# Interface mutations in a nanobody directed at SdhE

The site on SdhE, an FAD assembly factor from Gammaproteobacteria, posed a problem of mixed chemistry. Its largely helical surface set nonpolar side chains among acidic and basic ones, so a binder had to cover the former while leaving the charges paired or in water. All structures and binding effects described here, however plausible, were computed and not measured.

Target sequence: MTPEEKKRRLVWQCRRGLKETDVVLNAYLDEHFLTATAEHQALFERLLACQDADMFEWFTGRTVPDDRELDAFVRHMLALLGRKD

Starting nanobody sequence: EVQLVESGGGVVQPGGSLRLSCAASGFSISSSFLYWYRQAAGIERELIARIYISGSTSYVDSVKGRFTISRDNSENTMYLQMNSLRAEDTGLYYCAALHIDRVRPRLGSYWGQGTLVTVSS

The two are predicted to dock like this:
Amino acid sequence: MTPEEKKRRLVWQCRRGLKETDVVLNAYLDEHFLTATAEHQALFERLLACQDADMFEWFTGRTVPDDRELDAFVRHMLALLGRKD
Amino acid sequence: EVQLVESGGGVVQPGGSLRLSCAASGFSISSSFLYWYRQAAGIERELIARIYISGSTSYVDSVKGRFTISRDNSENTMYLQMNSLRAEDTGLYYCAALHIDRVRPRLGSYWGQGTLVTVSS
């Protein structure tokens, strides 16, 4: 499956019904997924498999993921999305 | 203290135009996703326009080609230019921001109080 085909499938998975999570997930998918490394693409897909309430807490900084790779990826995602001061 | 303050609402005839403003204080809009929502009486609010931190924009189909979201980072203010207004555009218009603190990175969510737009003949 090409990254472009994968991106089209992931559009539905980014529609979670929580405004904050949808915004972050869709912004990353729209602006960064196709140019990300295969490792980061896989971590994004892994993030989408997590529960919405967990992602909300991670994105707002209330808790962090238990998995160290996922924690680093969440921080990477948010820092990347905020770079355009 | 964080604030978002909408202005520019009013009464306008069908086919008319309005420009809404959303002035932010207490955080930078340059590192924020910015939104306009609207709420008609008796209906849940709907997202109508979005501008990403990158500057990319998106719109719900019912306003595409008629509404333009924009921002002025130097004035810390977002705008919604509304043209070709219709009766169904009547409602309370809210601005919202989803700010990324780049140091910690995490989100903060902020909402305005709303400004009323009435389109009537």

Numbering is sequential along each chain and follows no antibody scheme. Each variant was made from the best design then available, called the template, which was replaced only when a variant outperformed it.

## 1. I53F+S56H

With I53F+S56H introduced, the predicted verdict for binding was impairment. In the binder's CDR2, I53 had rested against target G82 and K84, while S56 had grazed target E31. The variant could not be placed reliably, so the effects of the two bulkier rings remained unresolved.

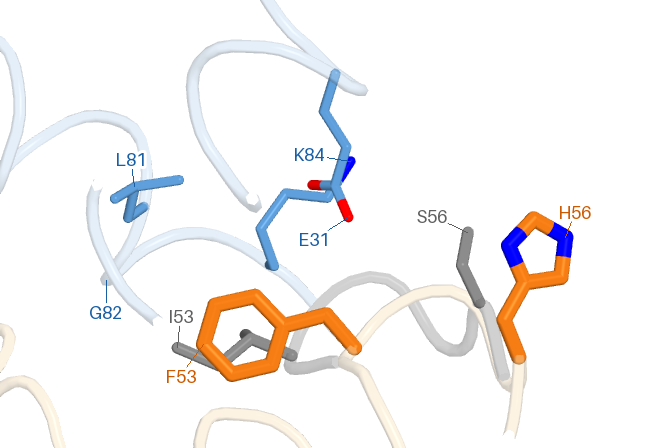
I53F+S56H near target E31, L81, G82 and K84, with old side chains in gray, new ones in orange and target residues in blue. These views use one predicted model apiece and draw its polar contacts as dashes; the text follows the consensus of the predictions, so the two can differ.

## 2. Y52L+P105G

When Y52L+P105G was introduced into the template, predicted binding weakened. Binder Y52 had contacted target A27 and E31 and hydrogen-bonded to D30, while binder P105 had lain against target L78 and A79. No dependable model emerged, although losing the hydroxyl or loosening CDR3 with glycine could have contributed.

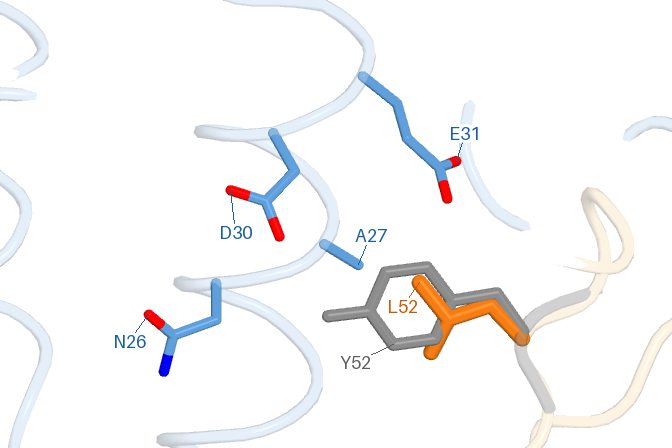
Y52L beside target N26, A27, D30 and E31.

## 3. S54Y

With S54Y, computed binding deteriorated versus the template. Binder S54 had hydrogen-bonded to target E31. Tyrosine carries its hydroxyl much farther from the backbone and may have fitted poorly, but the variant's placement was too uncertain to tell.

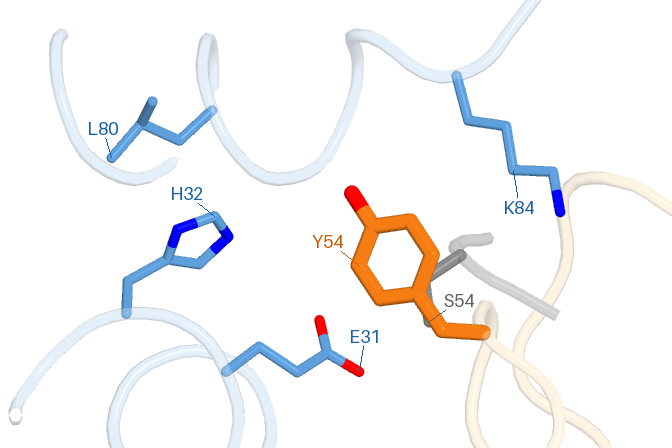
S54Y with target E31, H32, L80 and K84.

## 4. Y52L+S58K+R102L

Judged against the template, the Y52L+S58K+R102L variant's predicted hold on the target was firmer, and it became the new template. Binder K58 formed a salt bridge with target D30, where serine had made no lasting contact. Binder L52 still met target A27 and E31 but lacked tyrosine's hydrogen bond to D30. Binder L102 lay against target A79 and G82, giving up arginine's contact with R83 and its bond to the G82 backbone.

The nanobody also shifted, and its Y35 left target V23. The salt bridge plausibly compensated for the lost bond to target D30, but no mutation could be credited individually.

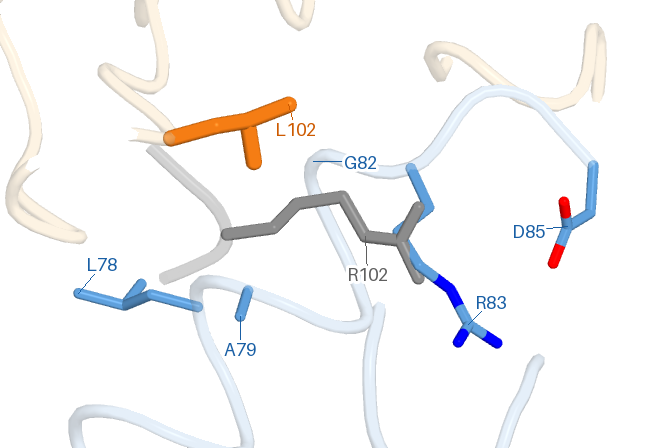
R102L near target L78, A79, G82, R83 and D85.

## 5. S30G+I100L

For S30G+I100L, the predicted verdict was severe impairment of binding. Binder S30 had hydrogen-bonded to target K84, and binder I100 had sat against target L81 and G82. Glycine removed a hydroxyl and leucine moved a branch point, but without a trustworthy model neither could be singled out.

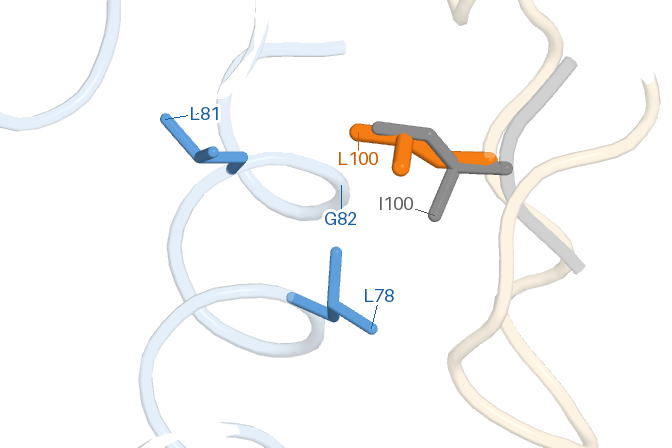
I100L with target L78, L81 and G82.

## 6. L52S+I53P+D101N

Introducing L52S+I53P+D101N greatly weakened modelled binding. Binder L52 had covered target A27 and E31, and binder I53 target G82 and K84, whereas binder D101 had no consistent partner. The new contacts could not be established. Replacing adjacent nonpolar residues with serine and backbone-constraining proline may have disrupted the CDR2 surface.

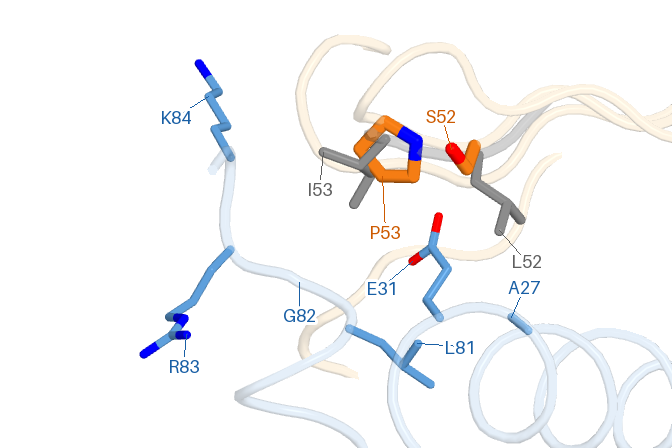
I53P and L52S, overlaid on the earlier design's pose, near target A27, E31, G82 and K84.

## 7. F33I

With F33I, predicted binding improved greatly over the template, and the mutation was carried forward. Binder F33 had contacted target V23, A27 and L81, whereas I33 only brushed V23. Binder Y35 regained target V23, and the hydrogen bond to target E31 passed from binder S54 to S56. Reduced contact at position 33 did not itself explain the gain; the ring may have kept its neighbours from settling against the helix.

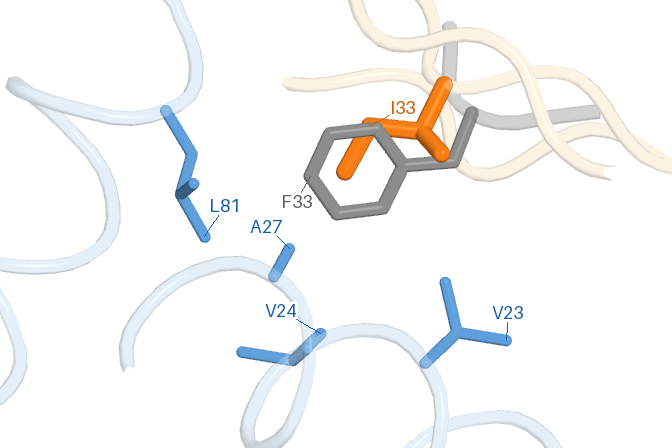
F33I facing target V23, V24, A27 and L81.

## 8. S31T+I33V+S56D

Relative to the template, the expected hold of S31T+I33V+S56D was far looser. Binder S31 had lacked a stable contact, I33 had skimmed target V23, and binder S56 had hydrogen-bonded to target E31. Repulsion between the new aspartate and that glutamate was a reasonable suspicion, although no reliable complex was obtained and the mutations were not separated.

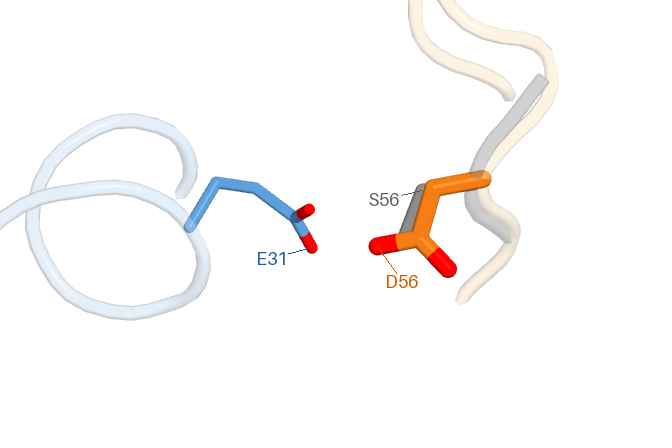
S56D, overlaid on the earlier design's pose, beside target E31.

## 9. L107I+G108H

With L107I+G108H introduced, the computed verdict for binding was improvement, and both mutations entered the template. Binder I107 preserved leucine's contact and backbone-to-backbone hydrogen bond with target F59, while exchanging target L78 for V24 and T60. Binder H108, like the glycine before it, found no regular partner. Binder I33 settled onto target V23, and binder S54 recovered its bond to target E31. A better fit at 107 or a stiffer loop at 108 could have been responsible.

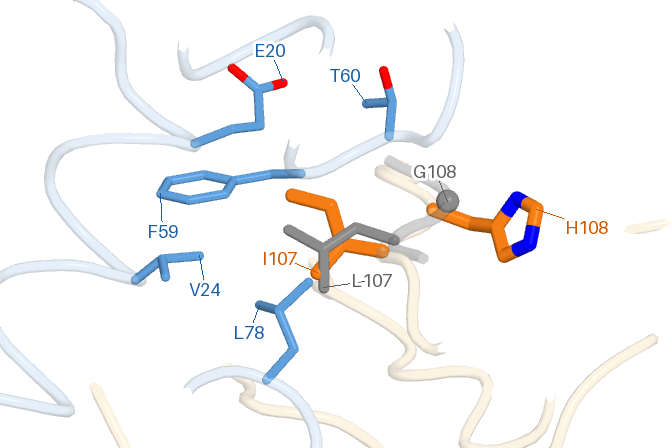
L107I+G108H with target E20, V24, F59, T60 and L78.

## 10. S54I

When S54I was introduced, predicted binding was left essentially unchanged, and the template was kept. Binder I54 traded serine's hydrogen bond to target E31 for glancing contacts with E31, R83, K84 and D85, while binder K58 came to rest against target D30. The bond appeared dispensable, perhaps because binder S56 also engaged that glutamate.

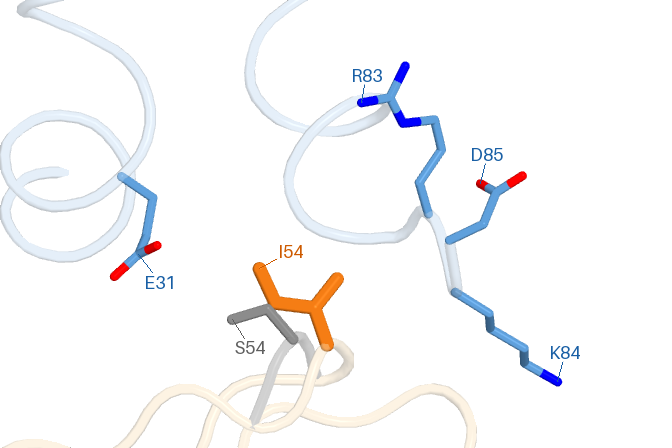
S54I near target E31, R83, K84 and D85.

## 11. R106G

With R106G, modelled binding fell below that of the template. Binder R106 had leaned on target T60, whereas glycine made only marginal contact with target F59, T60, G61 and L78. Binder K58 gained packing against target D30, but binder L102, P105 and S54 lost their contacts with target A79, L78 and E31, respectively. These wider losses suggested that a more flexible CDR3 sat less securely.

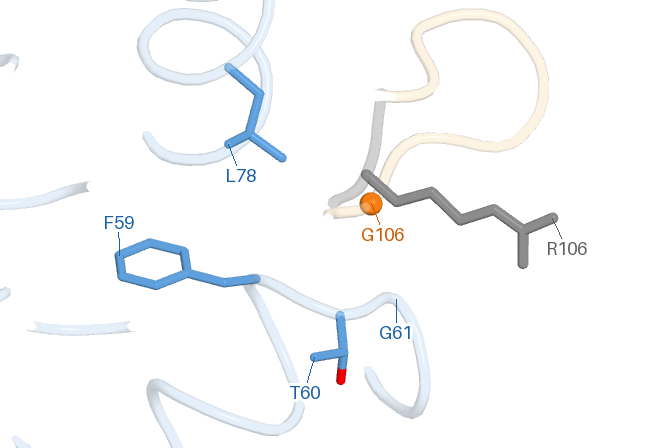
R106G beside target F59, T60, G61 and L78.

## 12. P105V+S109E

Judged against the template, P105V+S109E had a much looser predicted hold. Binder P105 had nestled against target R75, L78 and A79, and binder S109 had touched and hydrogen-bonded to target E20. The variant's geometry was uncertain; loss of the proline ring and a new acid beside target E20 were both plausible causes.

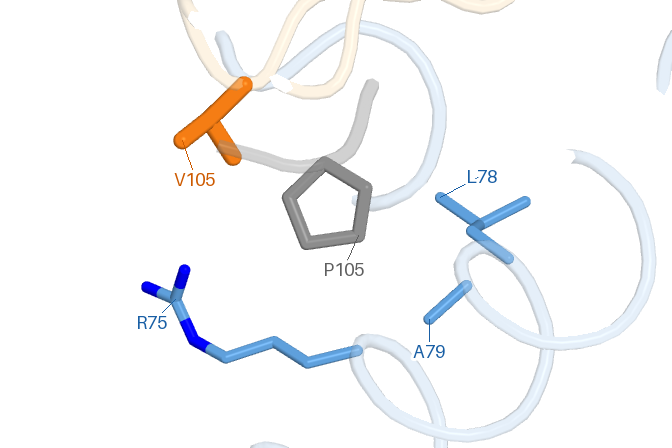
P105V, overlaid on the earlier design's pose, with target R75, L78 and A79.

## 13. V103A+R104L

For V103A+R104L, the predicted verdict was no real change in binding, and the template stood. Binder position 103 had no persistent contact in either form. Binder R104 had made a backbone hydrogen bond to target R75, which L104 only grazed, apparently at little net cost.

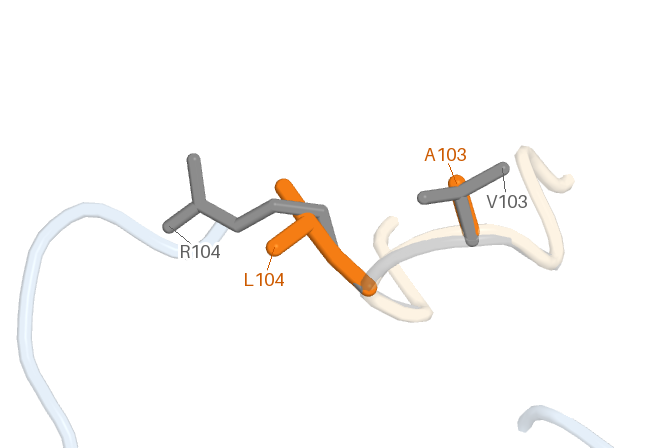
V103A+R104L, with the old binder overlaid on the new pose and no target residue close enough to draw.

## 14. L52Y+P105A+S109E

When L52Y+P105A+S109E was introduced, computed binding weakened. Binder Y52 restored the hydrogen bond to target D30, but binder A105 only skimmed target F59, R75 and L78, and binder E109 brought a like charge close to target E20. Despite some new packing elsewhere, binder R50 lost its salt bridge with target D30, and binder Y37 and W111 left target K19. Repulsion and lost contacts presumably outweighed the recovered bond.

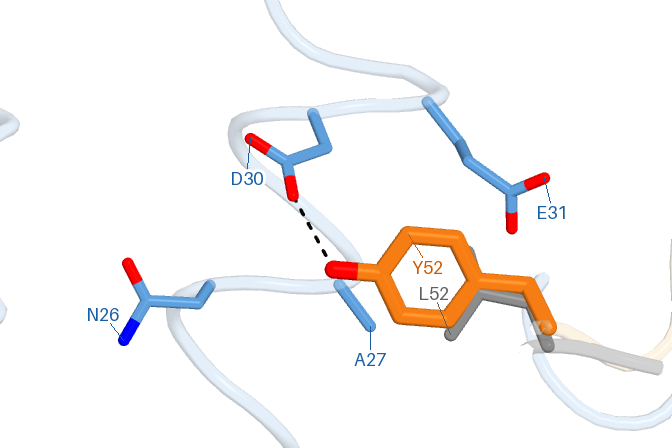
L52Y beside target N26, A27, D30 and E31.

## 15. Y35V+I53D

With Y35V+I53D, predicted binding held steady versus the template, which was retained. Binder V35 still reached target V23, while binder D53 kept target K84 but lost G82. Binder S31 took up that glycine through packing and a hydrogen bond to its backbone, possibly offsetting contacts lost by binder L52, S54 and P105.

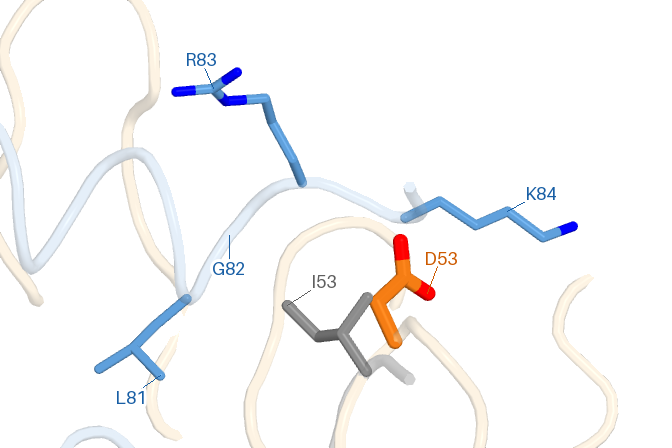
I53D near target L81, G82, R83 and K84.

## 16. Y35T+V103A+R104L

Compared with the template, Y35T+V103A+R104L had a firmer modelled hold, and all three mutations were adopted. Binder T35 maintained contact with target V23, binder A103 remained unengaged, and binder L104 kept the backbone hydrogen bond to target R75. Binder W111 gained a hydrogen bond to target E20, while binder I107 lost target V24.

Because V103A+R104L had been neutral in the same template, Y35T appeared to make the difference in this combination. Its smaller side chain may have eased the framework's approach.

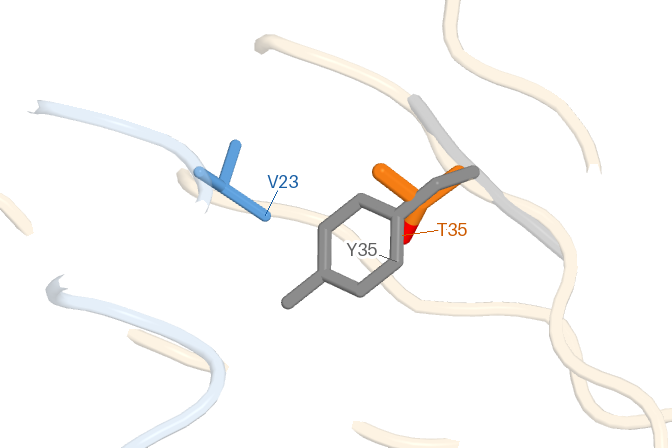
Y35T facing target V23.

## 17. L102R

With L102R introduced, the predicted verdict for binding was no appreciable change, so leucine stayed. The restored binder arginine contacted target G82 but not A79. This tolerance hinted that R102L had contributed little in variant 4, although the background had since changed.

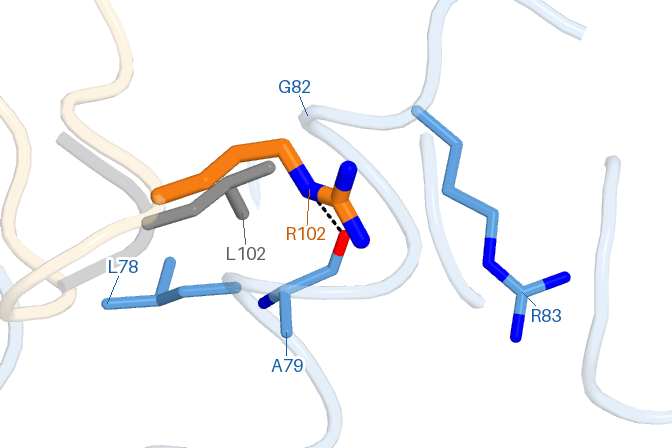
L102R near target L78, A79, G82 and R83.

## The resulting design and the preferences of the site

Variant 16 was the best design overall, with a confidently modelled interface and far better predicted binding than the starting nanobody. It carried F33I+Y35T+Y52L+S58K+R102L+V103A+R104L+L107I+G108H.

Final sequence: EVQLVESGGGVVQPGGSLRLSCAASGFSISSSILTWYRQAAGIERELIARILISGSTKYVDSVKGRFTISRDNSENTMYLQMNSLRAEDTGLYYCAALHIDLALPRIHSYWGQGTLVTVSS

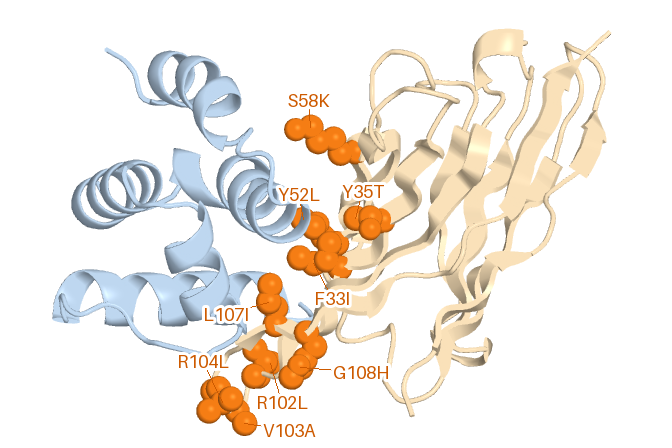
The final complex, with the target in pale blue, the binder in pale orange and side chains that differ from the start as orange spheres.

Opposite target V23, the predictions favored compact, branched side chains over aromatic rings, namely isoleucine at binder position 33 and threonine at 35. Target D30 and E31 were matched by cations at binder 50 and 58, a small hydrogen-bond donor at 56 and leucine at 52. Around target K19 and E20, the favored design presented S109 and the framework aromatics Y37 and W111.

Along target L78 to G82, it offered nonpolar I100, L102 and P105, although arginine served about as well at 102. Binder R106 and I107 engaged target T60 and F59 through packing and a backbone hydrogen bond.

The predictions argued directly against glycine at binder 106 and tyrosine at 54, where isoleucine was tolerated in a later template. More tentatively, because these mutations never appeared alone, they disfavored replacing binder P105 or placing acids at binder 56 and 109, opposite the target's glutamates.